Minibinder variants against a Mycolicibacterium cupin

Target, a cupin from Mycolicibacterium: MPEVPPDPARTLFTDNPAIVDPHVTSIESFSRDADRLLVNFTAGTPDCFGVHPVTYETPDAVTVELRGGTPPESVGRMCIALAVHGTAEVALQAPLGSRQVLAVQ

Starting binder: GRRRLGPRYRREEPFRVRVRERSDPRKYVLTFRAHEFSFEEEDGRIYFVLVLASGQTMLFLLEIFEIVRIEVE

All structures and binding outcomes here are computed predictions, with no measurements behind them.

Trial 1. Changing the binder's Q to Y at position 56 and M to I at position 58 is a large predicted loss for binding. In the starting design, Q56 hydrogen-bonds to target T70, S74 and the C48 backbone, while M58, on the same strand, rests against target C79 and A81. The variant cannot be placed reliably on the target, so the start remains the working design.

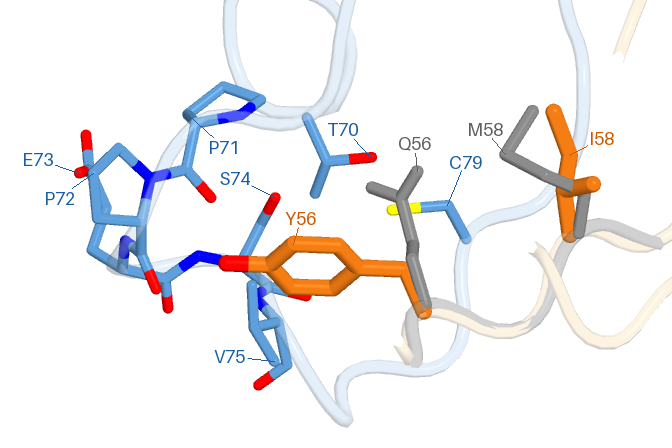
Q to Y at position 56 and M to I at position 58, overlaid on the earlier pose near target T70, S74 and C79, with old side chains gray, new ones orange and target residues blue. Dashes in these pictures mark polar contacts in a single prediction; only those that persist from model to model count as bonds in the text.

Trial 2. With Y to F at position 28 and Q to N at position 56, the binder is predicted to be far looser than the working design. Loop residue Y28 originally lies against target E28 and T42, but the variant has no dependable pose. Asparagine may be too short to reach glutamine's partners, although the loss of the tyrosine hydroxyl could also matter.

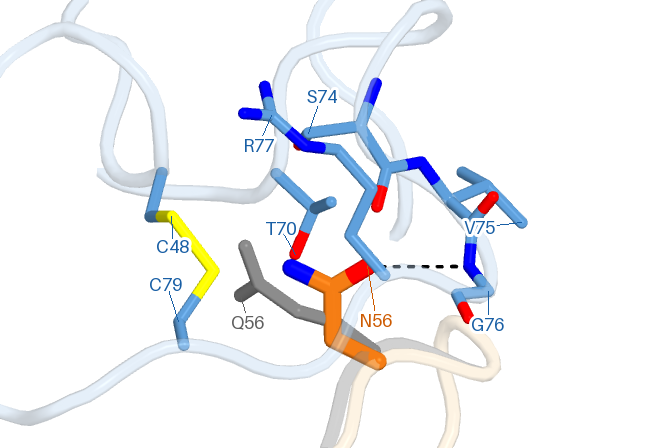
Q to N at position 56, with target C48, T70, S74 and C79.

Trial 3. Mutating Y to T at position 28 and F to L at position 65 makes predicted binding weaker. T28 keeps contact with target T42 and hydrogen-bonds to target E28, and binder L30 picks up target A83. However, strand residue F65 covers target A81, L82 and A83, whereas leucine only grazes A81. That lost nonpolar contact plausibly outweighs the additions.

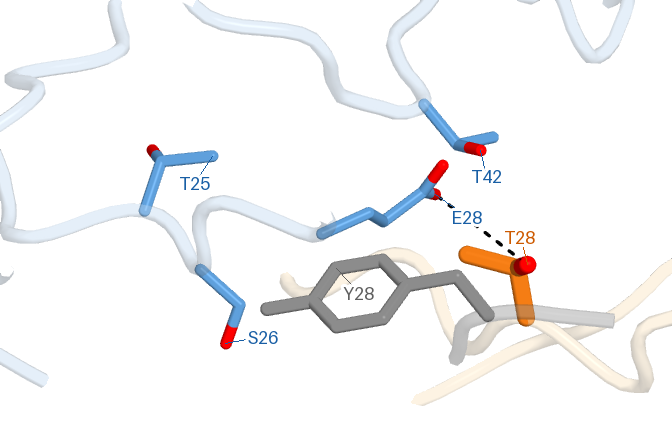
Y to T at position 28, with target E28 and T42.

Trial 4. The variant with K to Y at position 27 and Q to R at position 56 is predicted to be strongly affinity-lowering. Loop residue K27 has no stable target contact to lose. Suspicion therefore falls on placing a long, charged side chain at position 56, but no trustworthy pose is available to confirm this.

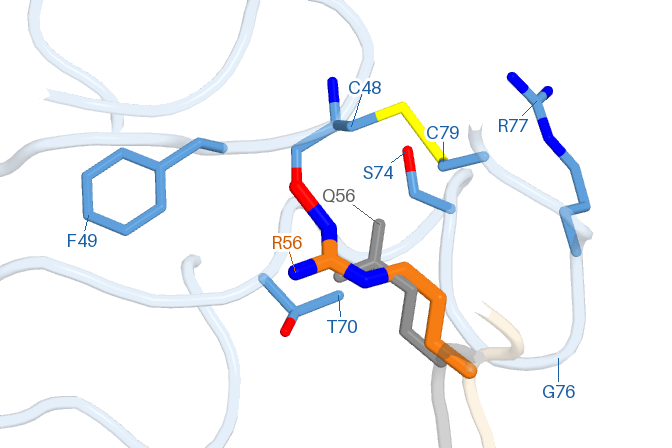
Q to R at position 56, with target C48, F49, T70 and C79.

Trial 5. Changing S to M at position 54 and F to W at position 65 is a large loss for modelled binding. Loop residue S54 touches target V20 and hydrogen-bonds to target T70. Methionine lacks its hydroxyl, and tryptophan may be too bulky beside target A81 to A83. The variant's placement is uncertain, and either mutation could be responsible.

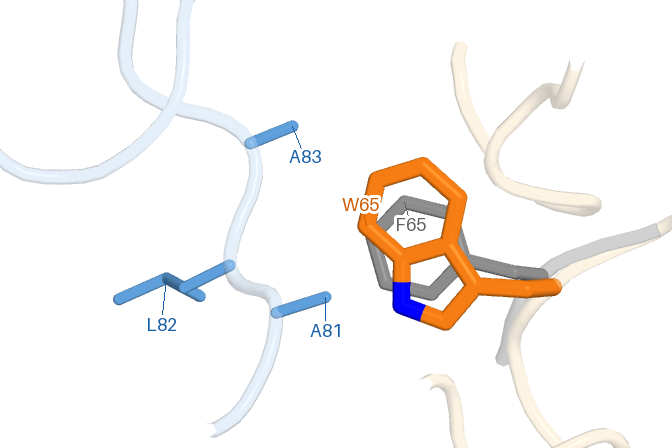
F to W at position 65, with target A81, L82 and A83.

Trial 6. With T to R at position 57 and M to L at position 58, the binder is expected to hold the target far more loosely. In the working design, T57 pairs its backbone with target R77 and C79 and leans on target M78. No convincing complex emerges for the variant. Removing a strand-favoring threonine or introducing a branched leucine might disturb this pairing.

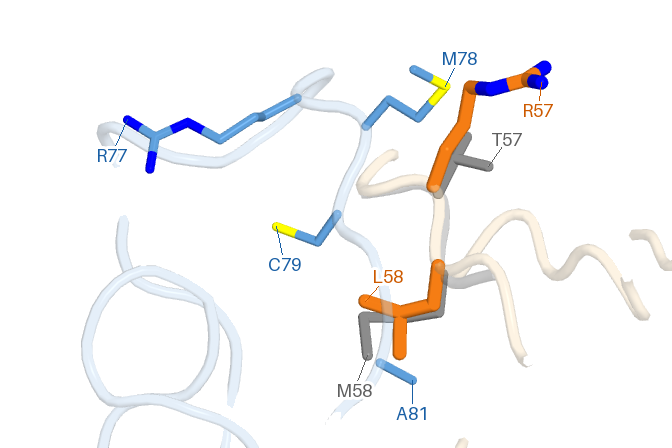
T to R at position 57 and M to L at position 58, with target R77, M78, C79 and A81.

Trial 7. Mutating Q to R at position 56 and T to E at position 57 makes computed binding much weaker. Both put charges into the strand that meets target C79, where shedding their water may be costly. The new contacts cannot be assigned with confidence.

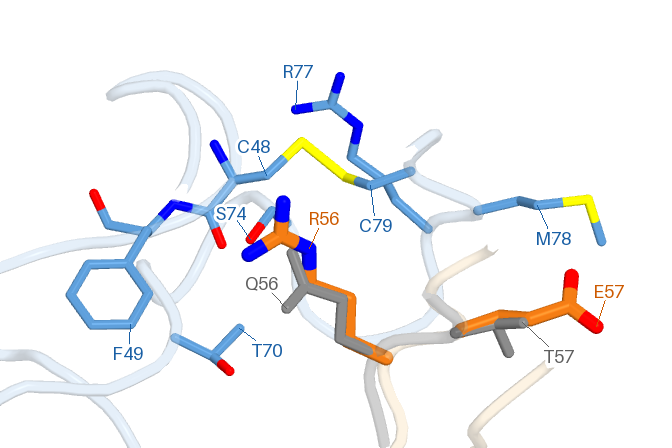
Q to R at position 56 and T to E at position 57, overlaid on the earlier pose near target C48, T70, M78 and C79.

Trial 8. Q to L at position 56 is predicted to be affinity-enhancing. Leucine gives up glutamine's hydrogen bonds and nestles among target C48, T70, S74, R77 and C79, while binder L59 gains contact with target I80. This pocket apparently rewards nonpolar packing more than hydrogen bonding. The variant becomes the working design.

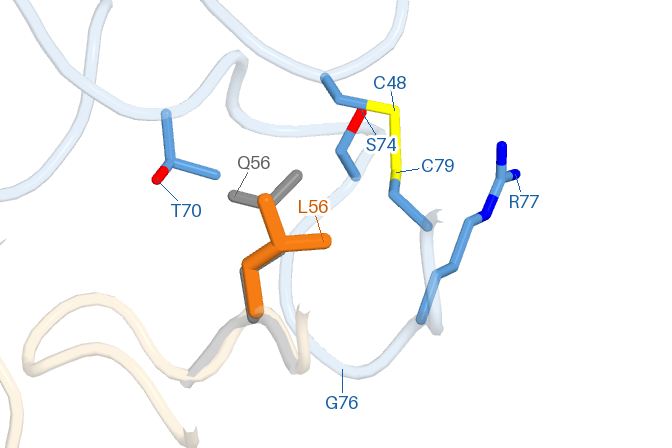
Q to L at position 56, with target C48, T70, S74, R77 and C79.

Trial 9. Changing G to N at position 55 and F to N at position 65 is a predicted loss for binding. Position 55 keeps its backbone hydrogen bond to target G76. N65, however, makes no lasting target contact, and binder F32 parts from target F49. As in trial 3, removing the aromatic ring at position 65 is a likely but unisolated cause.

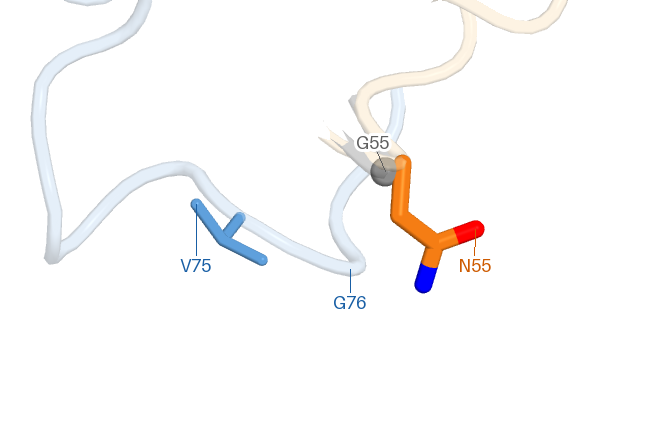
G to N at position 55, with target V75 and G76.

Trial 10. With K to Y at position 27 and T to P at position 57, the modelled binder is far looser than the working design. Neither side chain at position 27 engages the target steadily. P57 retains contact with target M78 and C79, but the backbone bond to target R77 disappears, consistent with proline's missing amide hydrogen. Binder G55 also loses its bond to target G76, and L56 its contact with target C48, suggesting that the disruption spreads along the strand.

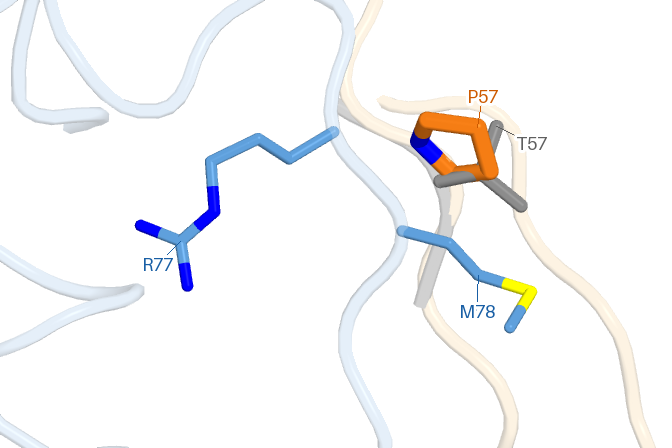
T to P at position 57, with target R77 and M78.

Trial 11. Y to R at position 28 leaves predicted binding about the same. Where tyrosine touches target T42, arginine forms a salt bridge with target E28 and hydrogen-bonds to target T42 and H85. These gains may be offset by the like charge of nearby target R10 and by lost contacts of binder E21 and F32 with target A83 and F49, respectively. The working design is unchanged.

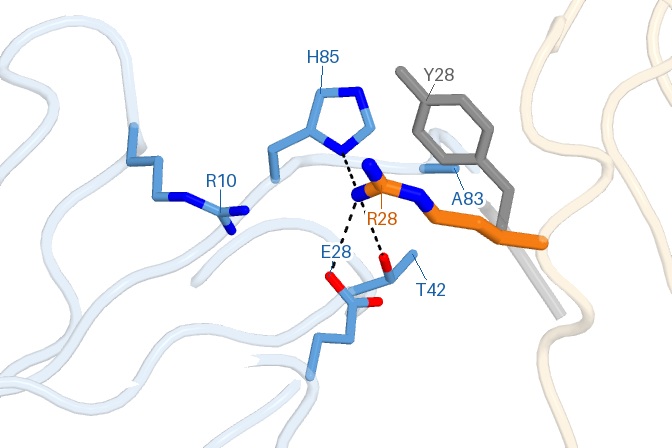
Y to R at position 28, with target R10, E28, T42 and H85.

Trial 12. The variant with F to Y at position 32 and A to V at position 53 is computed to be affinity-enhancing. Strand residue Y32 preserves the aromatic contact with target F49, and loop residue V53 sits against target D21, which alanine scarcely reaches. Binder T31 adds a backbone hydrogen bond to target H23, and M58 gains contact with target C79. Fuller packing may explain the result, though neither mutation can be credited alone. Both enter the working design.

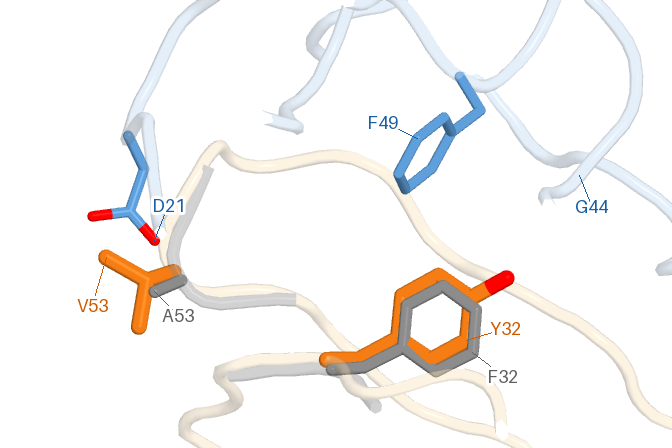
F to Y at position 32 and A to V at position 53, with target D21, G44 and F49.

Trial 13. R to T at position 18 is roughly binding-neutral in the prediction. Neither residue at this strand position holds a target contact, which fits the outcome. Elsewhere, binder R26 gains a hydrogen bond to target H85, while L56 loses touch with target R77. The working design stays as it is.

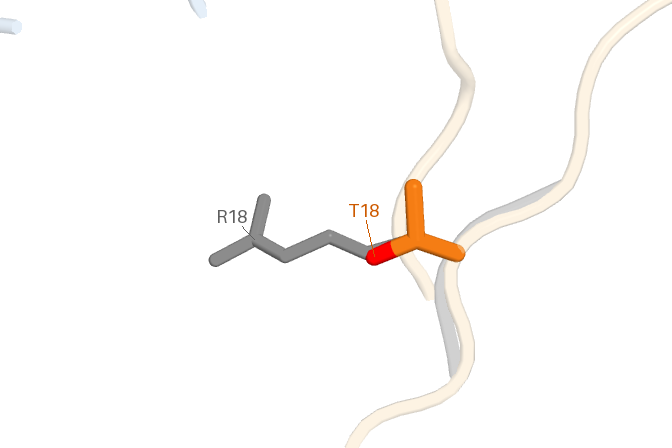
R to T at position 18, with no target residue near enough to draw.

Trial 14. With M to Y at position 58 and L to I at position 59, the binder is predicted to be much looser. Y58 retains methionine's partners and hydrogen-bonds to the target C48 backbone. I59 keeps the backbone pairing with target C79 and A81 and touches target I80 as well as M78. Binder R26 gains a bond to target H85, while T31 loses its bond to target H23. These contacts do not explain so large a decline.

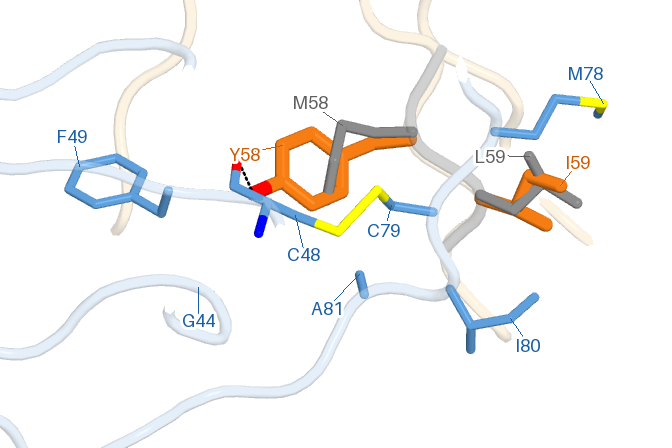
M to Y at position 58 and L to I at position 59, with target C48 and M78 to A81.

Trial 15. Combining R to T at position 18 with Y to R at position 28 makes predicted binding stronger. T18 stays off the interface. Whereas Y28 touches target E28, R28 lies along target E28, T42 and H85 and hydrogen-bonds to H85, despite nearby target R10. Since T18 alone is neutral, this broader contact probably helps, but trial 11 suggests that the benefit depends on T18 or on the mutations from trial 12. Both new mutations are carried forward.

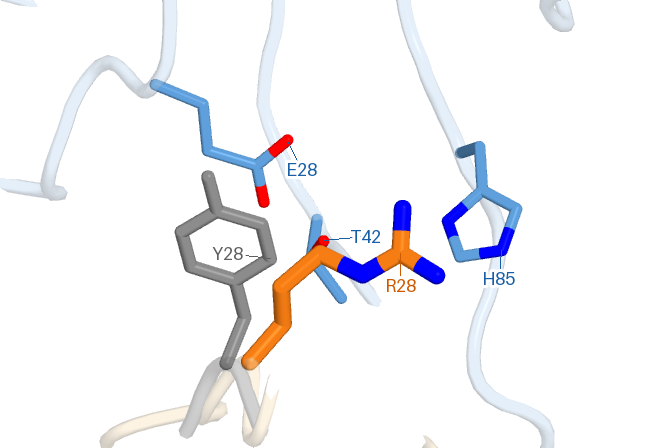
Y to R at position 28, with target E28, T42 and H85.

Trial 16. L to E at position 56 is predicted to be sharply affinity-lowering. Leucine fills the pocket lined by target C48, T70 and C79, whereas the glutamate variant finds no reliable pose. Because the similarly sized glutamine is accommodated, burying a charge is the likely penalty.

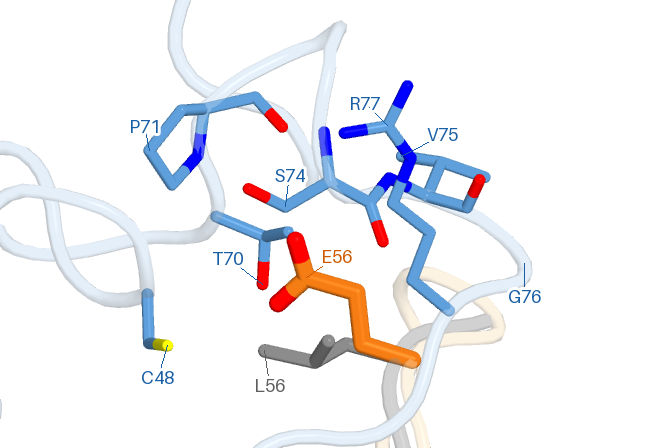
L to E at position 56, overlaid on the earlier pose near target C48, T70, S74 and R77.

Trial 17. L to A at position 59 is a loss for computed binding. Alanine preserves the backbone bonds to target C79 and A81 but no longer reaches target M78, and binder Y32 loses contact with target F49. Strand pairing thus appears to benefit from side-chain packing alongside it. Leucine is retained.

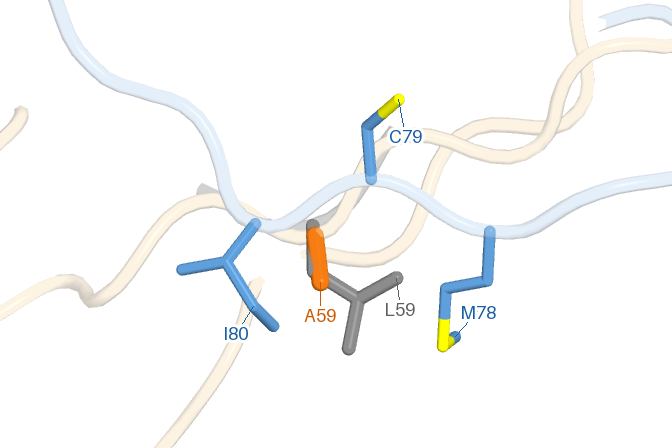
L to A at position 59, with target M78, C79 and I80.

The best design overall comes from trial 15 and is predicted to bind far better than the start, with a confidently modelled interface. It carries R to T at position 18, Y to R at position 28, F to Y at position 32, A to V at position 53 and Q to L at position 56.

Final binder: GRRRLGPRYRREEPFRVTVRERSDPRKRVLTYRAHEFSFEEEDGRIYFVLVLVSGLTMLFLLEIFEIVRIEVE

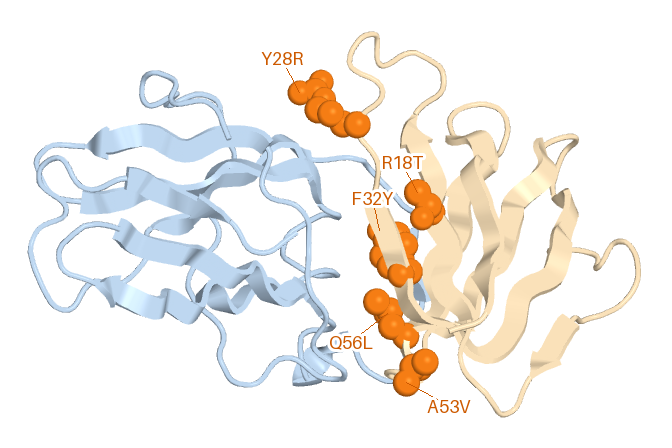
The final complex, with the target pale blue, the binder pale orange and side chains that differ from the start as orange spheres.

The predictions favor a binder whose strand at positions 55 to 59 pairs with the target backbone between G76 and A81. They prefer a medium-sized nonpolar side chain, leucine, at position 56, accompanied by T57, M58 and a leucine at position 59 that reaches target M78. Around this strand, they favor phenylalanine at position 65 over target A81 to A83, and Y32 together with V53 against target F49 and D21. Arginine at position 28 appears useful in some sequence contexts. The best design also keeps binder S54 hydrogen-bonded to target T70 and binder R33 salt-bridged to target D21.

The predictions most directly disfavor glutamate at position 56 and alanine at position 59. On the less certain evidence of paired mutations, they also argue against arginine, tyrosine or asparagine at position 56, proline or charged residues at position 57, and the tested replacements of M58 and F65.